Client: Here is the target, a DUF721 domain-containing protein from an unclassified Parcubacteria group organism: MQGISGILKSTFNKRSVLSKQVQSGMIVEFVNELIHEYWGKKGAEQAKAKFIKNKILTIFTVNAGMSQEIKFKQNKILETVNTRFDERVLNQLKIVAGGIDKGDDIP

And here is the starting antibody Fv: VH: EVQLQQSGAELVKPGASVKLSCKASGYTSKFDVIHWVKQRPGRGLEWIGRIFPPLGSTKYNLKFKSKATLTVDKPSSTAYMQLSSLTSEDSAVYYCARDHLTSNHPFAYWGQGTTLTVSS VL: QAVVTQESALTTSPGETVTLTCRSSTGAVTTSNYANWVQEKPRHLFTGLIGGTSDRVPGVPARFSGSLIGNKAALTITGAQTEDEAIYFCALLYNSVYVFGGGTKLTVL

Structure prediction before any mutation:
Amino acid sequence: MQGISGILKSTFNKRSVLSKQVQSGMIVEFVNELIHEYWGKKGAEQAKAKFIKNKILTIFTVNAGMSQEIKFKQNKILETVNTRFDERVLNQLKIVAGGIDKGDDIP
Amino acid sequence: EVQLQQSGAELVKPGASVKLSCKASGYTSKFDVIHWVKQRPGRGLEWIGRIFPPLGSTKYNLKFKSKATLTVDKPSSTAYMQLSSLTSEDSAVYYCARDHLTSNHPFAYWGQGTTLTVSS
Amino acid sequence: QAVVTQESALTTSPGETVTLTCRSSTGAVTTSNYANWVQEKPRHLFTGLIGGTSDRVPGVPARFSGSLIGNKAALTITGAQTEDEAIYFCALLYNSVYVFGGGTKLTVL
Repeated sequence: MQGISGILKSTFNKRSVLSKQVQSGMIVEFVNELIHEYWGKKGAEQAKAKFIKNKILTIFTVNAGMSQEIKFKQNKILETVNTRFDERVLNQLKIVAGGIDKGDDIP
Repeated sequence: EVQLQQSGAELVKPGASVKLSCKASGYTSKFDVIHWVKQRPGRGLEWIGRIFPPLGSTKYNLKFKSKATLTVDKPSSTAYMQLSSLTSEDSAVYYCARDHLTSNHPFAYWGQGTTLTVSS
Repeated sequence: QAVVTQESALTTSPGETVTLTCRSSTGAVTTSNYANWVQEKPRHLFTGLIGGTSDRVPGVPARFSGSLIGNKAALTITGAQTEDEAIYFCALLYNSVYVFGGGTKLTVL
């Protein structure tokens, strides 16, 4: 968790308790949980959401096959995330085959 | 194996407030939505509202918006519902329920209910 | 001010197929209403069965299925068992608000 923990409980504005960076991390974590729910442990090893920029979530996959699985569910994933967070937090998924093999693990 | 443990029965007087709790244990996700439901005999079920714990964001049935306040304590995995300005119409059994994401079920797992009696 | 309507009571026998329905006062039930089904057994034992019209909650027996039939949401129990005797509620989503039906008391004789 990359947070501003330990910072004043009241100073930011209570409505912004979750900074954009913290909210982005929650969205990434939620999408990785969705991947696990849809495709199980094997899917979670083959696809990882990593970051959001300009409401575009980048997901790295091990190969084109996993990329196609995610593309097939793309609209459902986007709808689920935006509904869960009560606003349009994502506009699009960017799916990139490769890169996942750099040893990033879900904790 | 989601388990929801609700607080015990309450007997209160009109005009008072009460705070009901719902603690989750077993396999849960911090992203699960927690719903609250009212049951009165012969009157079926009424959806009160829901809370999304990571943001603390809430949605309420308009009928309950001035009656109920939903909160959560994330470290303890405990959701709360405060009911204010109690009247006899608030006497009911109150349930918390958690959704299940991939079955799209808002009320997949239920607590045992808390009986609230408002009596003068 | 939507009203959700269910049969008040139905009777079936072990092994028979029974269908419970869930009607909306606002028109045909669609997948956008996220129809869901909940079972209540004695001593306030509530269990979610079917969500999103047709998706079973993990652990729910396969004899329970959900669908849309004739503008209504439907819960079908294929091969009813005596332990299926219970009250069954449906709920429909309208603009972020869930509305429950009145419940169907299913008797299995």

Where do they meet?

Consultant: On a mostly helical surface, where hydrophobic Met26, Phe30, Leu34 and Phe85 lie among charged residues such as Glu29, Lys76, Arg84 and, in a loop, Asp86. Target residues have no prefix, while H: and L: mark the antibody's heavy and light chains, each numbered sequentially. Every structure, gain, loss and tie here is computed rather than measured.

Client: What do H:Asn104Leu and L:Leu93Lys do together?

Consultant: Predicted binding is stronger, and this mutant becomes the running best. In CDR-H3, the asparagine only grazes Lys76, whereas leucine packs against Lys76 and Thr80, plausibly suiting their nonpolar portions. In CDR-L3, the new lysine brushes Thr83, where leucine has no lasting contact. L:Asp55 also gains a salt bridge to Lys76. Neither mutation can take the credit alone.

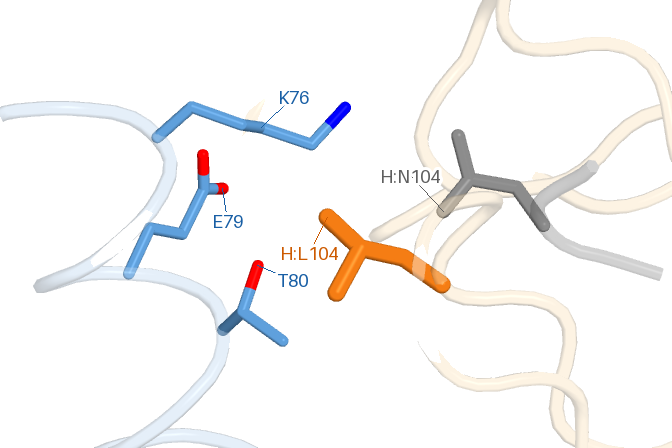
H:Asn104Leu with Lys76, Glu79 and Thr80, showing the old side chain in gray, the new in orange and target residues in blue. Only one of the repeated predictions is pictured each time, with dashes for its possible hydrogen bonds; the description keeps to bonds found in a majority of the models.

Client: How about H:Thr102Tyr?

Consultant: It is a predicted loss. Both side chains at this CDR-H3 position rest against Glu37 and Tyr38. The mutant adds backbone hydrogen bonds from here to Lys76 and from H:Leu101 to Arg84, so the contacts don't explain the result. Threonine stays.

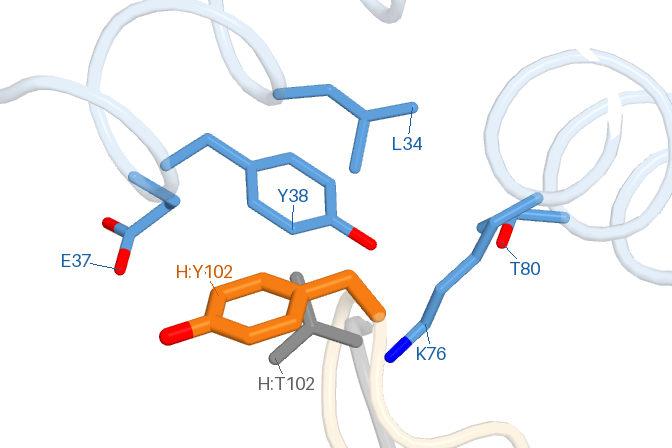
H:Thr102Tyr with target Leu34, Glu37, Tyr38, Lys76 and Thr80.

Client: And H:Phe31Ser with H:Leu104Phe?

Consultant: Predicted binding is far weaker. In the running best, H:Phe31 of CDR-H1 lies against Met26, Glu29 and Phe30, and H:Leu104 against Lys76 and Thr80. The mutant cannot be placed reliably, so its contacts are unknown. Little serine probably leaves a hydrophobic patch uncovered, though the added bulk at H:104 may also matter.

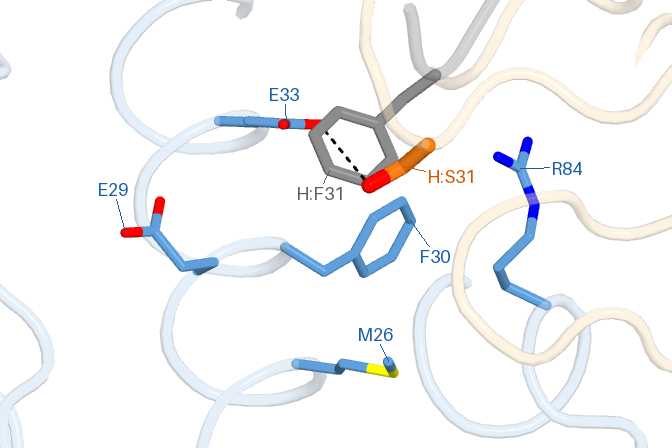
H:Phe31Ser with target Met26, Glu29, Phe30, Glu33 and Arg84.

Client: What happens with H:Phe31Trp, H:Leu101Asn and H:Leu104Asp?

Consultant: The combination is expected to reduce affinity. Tryptophan keeps the phenylalanine's contacts. H:Asn101 exchanges packing against Phe30, Glu33 and Leu34 for a hydrogen bond to Glu37, and H:Asp104 exchanges its packing for a salt bridge to Lys76. Hydrogen bonds to Glu33 and Glu79 disappear elsewhere. The new polar links may not repay the lost nonpolar contact, but no single cause is isolated.

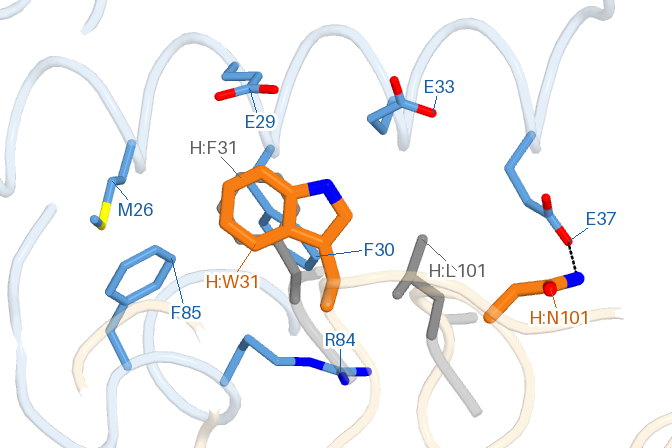
H:Phe31Trp and H:Leu101Asn with target Met26, Phe30, Glu33, Glu37 and Arg84.

Client: What about H:Phe31Arg, H:Leu101Tyr and H:Leu104Phe?

Consultant: They bring a large predicted loss, with no trustworthy pose to inspect. All three replace residues that pack against the target. A charge beside Met26 and Phe30 could be costly, as could two bulky rings in spaces that suit leucine.

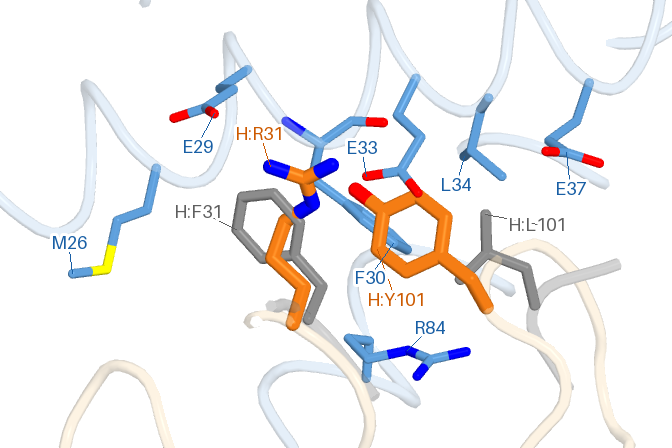
H:Phe31Arg and H:Leu101Tyr laid onto the earlier design's pose, with target Met26, Glu29, Phe30 and Leu34.

Client: How do H:Ser29Ala, H:Phe52Gly and H:Lys59Tyr fare?

Consultant: Predicted binding is weaker, and the pose shifts. Alanine lacks the hydroxyl for serine's hydrogen bond to Glu33. In CDR-H2, glycine gives up the ring's contact with Arg84 and Phe85, while tyrosine leans on Asp86 in place of lysine's salt bridge. New contacts elsewhere, including H:Pro53 against Phe85, apparently fall short of compensating.

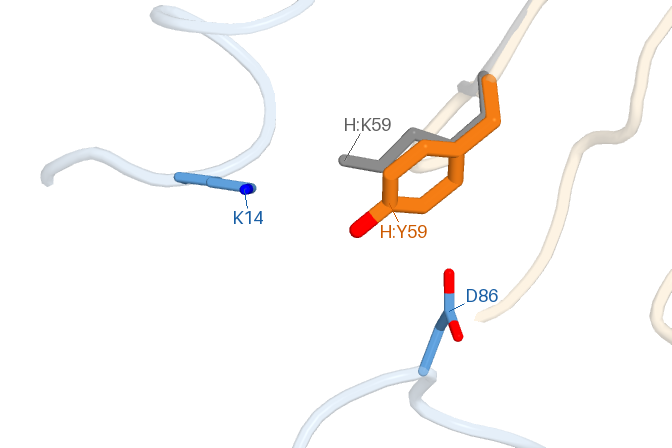
H:Lys59Tyr with target Lys14 and Asp86, the old binder laid onto the new pose.

Client: What does H:Ser57Thr do?

Consultant: Predicted binding is essentially unchanged, so it is not adopted. Neither residue holds a steady contact from this CDR-H2 position, which presumably leaves the extra methyl group with little to do.

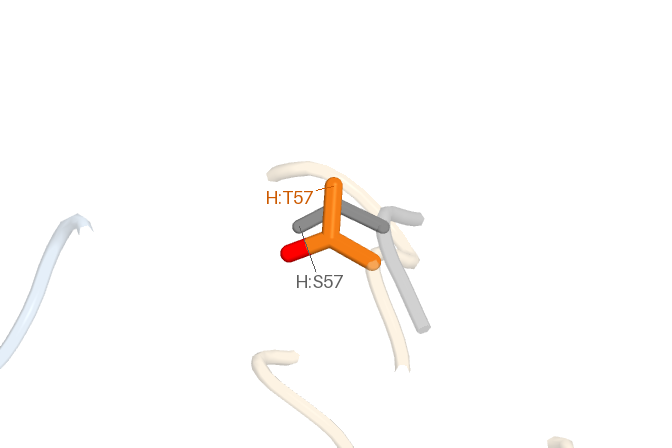
H:Ser57Thr, with no target residue near enough to draw.

Client: And the same exchange in the light chain, L:Ser96Thr?

Consultant: The prediction is a tie, and serine stays. Both small hydroxyl side chains merely skim Asp86 from CDR-L3, so the target meets much the same chemistry.

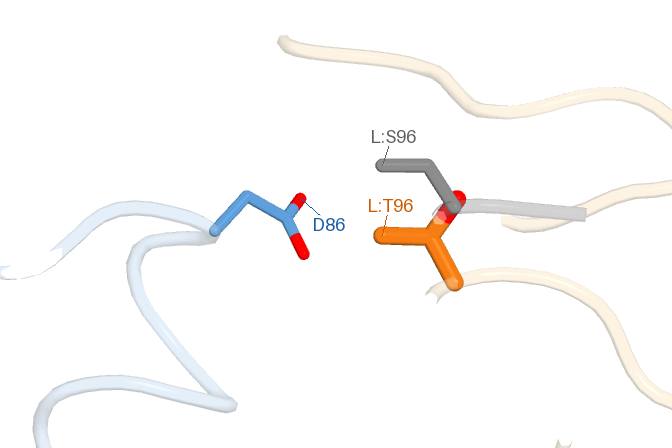
L:Ser96Thr with target Asp86.

Client: What about H:Phe31Gln alone?

Consultant: It is expected to reduce affinity sharply. No dependable pose emerges to compare with the ring's packing against Met26, Glu29 and Phe30. This time the position is isolated. Since the mutants carrying serine, arginine or glutamine here all lack a reliable pose, while tryptophan preserves the contacts, I infer that this patch favors an aromatic ring.

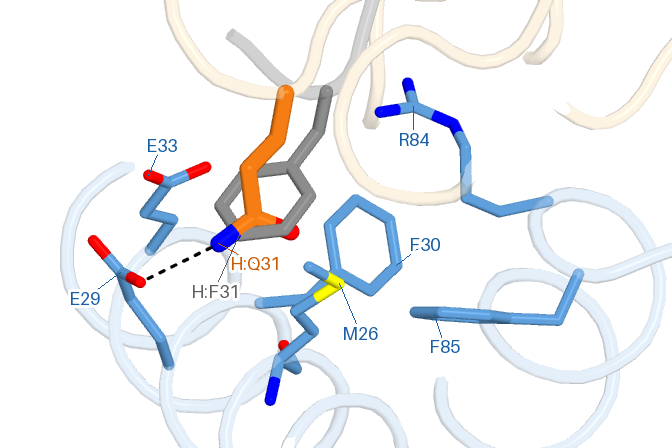
H:Phe31Gln with target Met26, Glu29, Phe30, Glu33, Arg84 and Phe85.

Client: How does L:Lys93Ser compare?

Consultant: Predicted binding is about level, and lysine is retained. Serine loses only a glancing touch on Thr83, suggesting that the positive charge contributes little in this design.

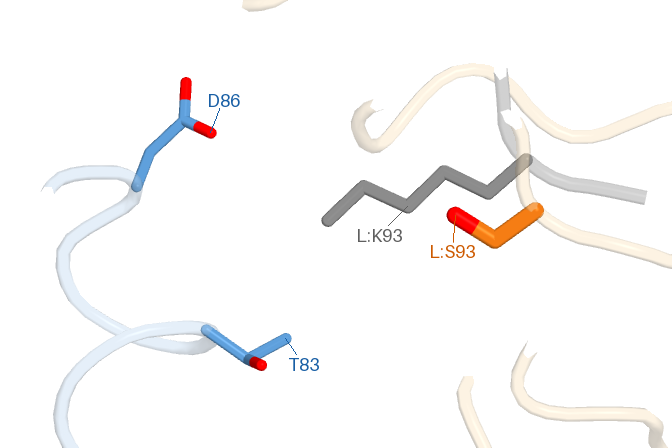
L:Lys93Ser with target Thr83 and Asp86.

Client: And H:His105Val together with L:Lys93Leu?

Consultant: That pair gives a predicted loss. Neither histidine nor valine at H:105 steadily touches the target, and leucine drops the faint Thr83 contact. The larger changes lie elsewhere: H:Lys59 loses its salt bridge to Asp86, H:Leu101 leaves Phe30 and H:Leu104 leaves Thr80, although H:His100 gains contacts with Glu37 and Arg84. The effect looks indirect and could come from either mutation.

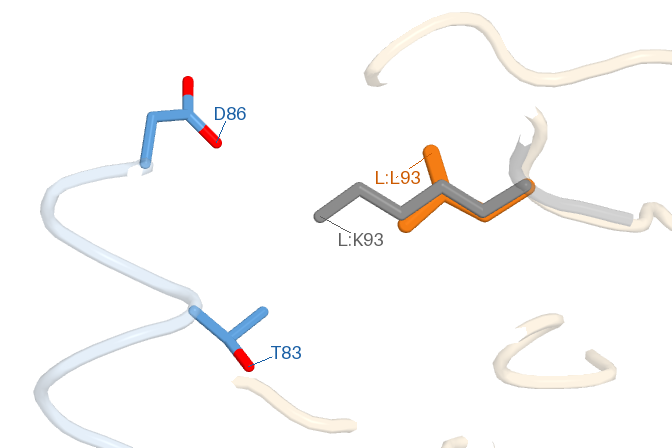
L:Lys93Leu with target Thr83 and Asp86.

Client: What comes of H:Phe52Gly with H:Leu55Arg?

Consultant: There is no clear predicted change, so the running best stands. Glycine loses the packing against Arg84 and Phe85, and arginine lies against Val22 instead of Met26 and Phe85. L:Tyr34 also lets go of Glu79. However, H:Pro53 now contacts Arg84 and Phe85, perhaps standing in for the missing ring.

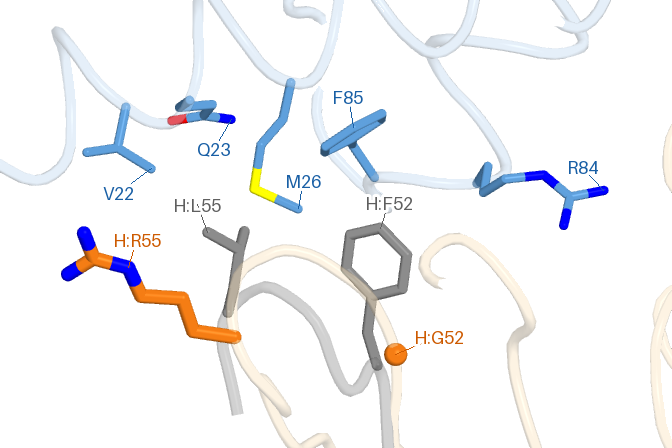
H:Leu55Arg and H:Phe52Gly with target Val22, Gln23, Met26, Arg84 and Phe85.

Client: What about H:Ser57Thr, H:Leu104Ile and H:His105Ala?

Consultant: Together they are expected to enhance affinity, and all three enter the running best. Isoleucine, branching nearer the backbone, keeps Lys76 and trades Thr80 for Glu79 and Thr83. The other two positions have no steady target contact before or after. Meanwhile, Arg84 gains a salt bridge from H:Asp32, packing from H:Asp99 and a backbone hydrogen bond from H:His100. CDR-H3 may settle more favorably, though the credit cannot be divided.

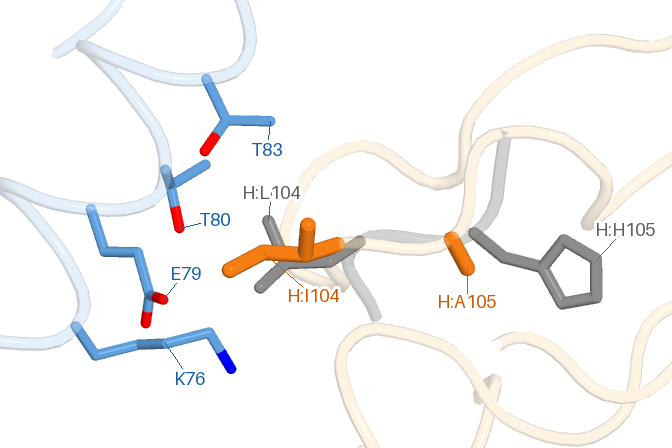
H:Leu104Ile and H:His105Ala with target Lys76, Glu79, Thr80 and Thr83.

Client: What does L:Lys93Leu do alone on that background?

Consultant: Predicted binding is much weaker. Lysine lightly touches Thr83 and Asp86, while leucine holds neither. The pose shifts, breaking the H:Asp32 salt bridge to Arg84 and the H:Ile104 contact with Lys76. Since serine is tolerated on the earlier background, the trouble may be a greasy side chain in a polar spot more than the missing charge.

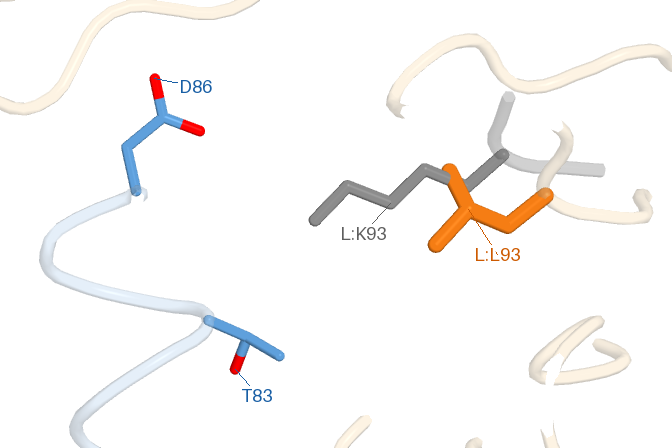
L:Lys93Leu with target Thr83 and Asp86.

Client: How about H:Val33Leu?

Consultant: A loss is predicted. Both residues pack against Arg84 from CDR-H1, but with leucine, Arg84 loses the H:Asp32 salt bridge and H:Asp99 packing, and H:Phe31 parts from Phe85. The longer side chain seems to disturb its neighbors, outweighing a new hydrogen bond from L:Tyr34 to Thr83.

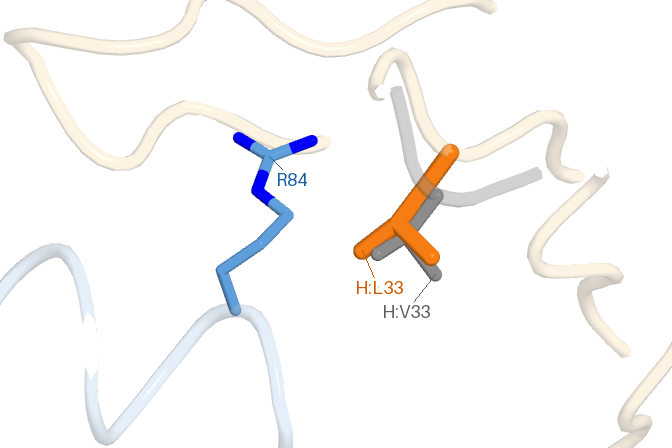
H:Val33Leu with target Arg84.

Client: And H:Phe52Lys?

Consultant: This is expected to reduce affinity greatly. In place of the ring's packing against Arg84 and Phe85, lysine forms a salt bridge to Asp86 and a hydrogen bond to Arg84's backbone. It also brings a positive charge close to Arg84, which loses its H:Asp32 salt bridge. Because one glycine mutant does without the ring at no clear cost, repulsion is a likelier explanation than lost packing alone.

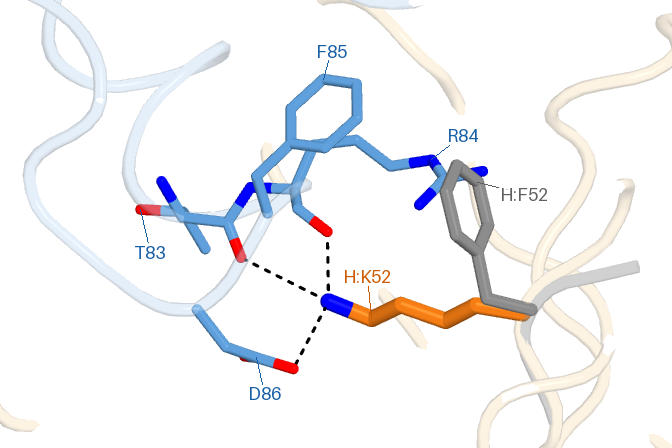
H:Phe52Lys with target Thr83, Arg84, Phe85 and Asp86, the old binder laid onto the new pose.

Client: What happens with H:Asp99Thr?

Consultant: It is a predicted gain and joins the running best. The CDR-H3 aspartate packs against Arg84 and forms a salt bridge with it, whereas threonine scarcely reaches it. H:Ser103, however, gains a backbone hydrogen bond to Arg84. With H:Asp32 already pairing with that arginine, a second carboxylate may cost more to strip of water than it returns.

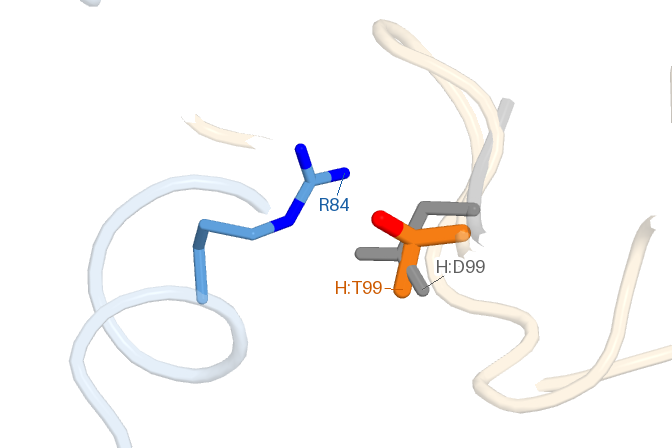
H:Asp99Thr with target Arg84.

Client: Which design is best overall?

Consultant: This one: VH: EVQLQQSGAELVKPGASVKLSCKASGYTSKFDVIHWVKQRPGRGLEWIGRIFPPLGTTKYNLKFKSKATLTVDKPSSTAYMQLSSLTSEDSAVYYCARTHLTSIAPFAYWGQGTTLTVSS VL: QAVVTQESALTTSPGETVTLTCRSSTGAVTTSNYANWVQEKPRHLFTGLIGGTSDRVPGVPARFSGSLIGNKAALTITGAQTEDEAIYFCALKYNSVYVFGGGTKLTVL

It carries H:Ser57Thr, H:Asp99Thr, H:Asn104Ile, H:His105Ala and L:Leu93Lys. Its predicted binding is far stronger than the starting design's, and its interface is modelled with confidence.

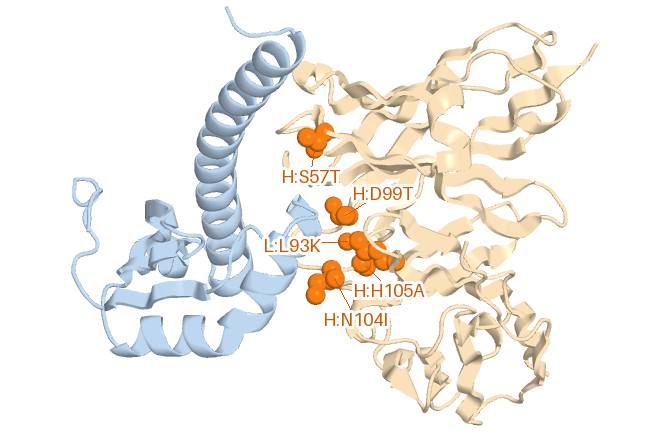
The final complex, with the target pale blue, the binder pale orange and side chains that differ from the start as orange spheres.

Client: So what does this target want from a binder?

Consultant: The predictions favor an aromatic ring at H:31 against Met26, Phe30 and Phe85, with aliphatic residues at H:101 against Phe30 and Leu34 and at H:104 against Lys76, Glu79 and Thr83. They favor surrounding Arg84 with compact H:Val33, the H:Phe52 ring, CDR-H3 backbone hydrogen bonds and one acidic partner, H:Asp32, leaving H:99 neutral. Complementary charges complete the best model: H:Lys30 with Glu29, L:Asp55 with Lys76, and H:Arg50 and L:Lys93 with Asp86.

They disfavor small or polar replacements for the H:31 ring, lysine at H:52, leucine at L:93, and the added bulk of leucine at H:33 or tyrosine at H:102. A new salt bridge or hydrogen bond is no guarantee of a predicted gain, especially when it comes at the expense of packing or disturbs the contacts around Arg84.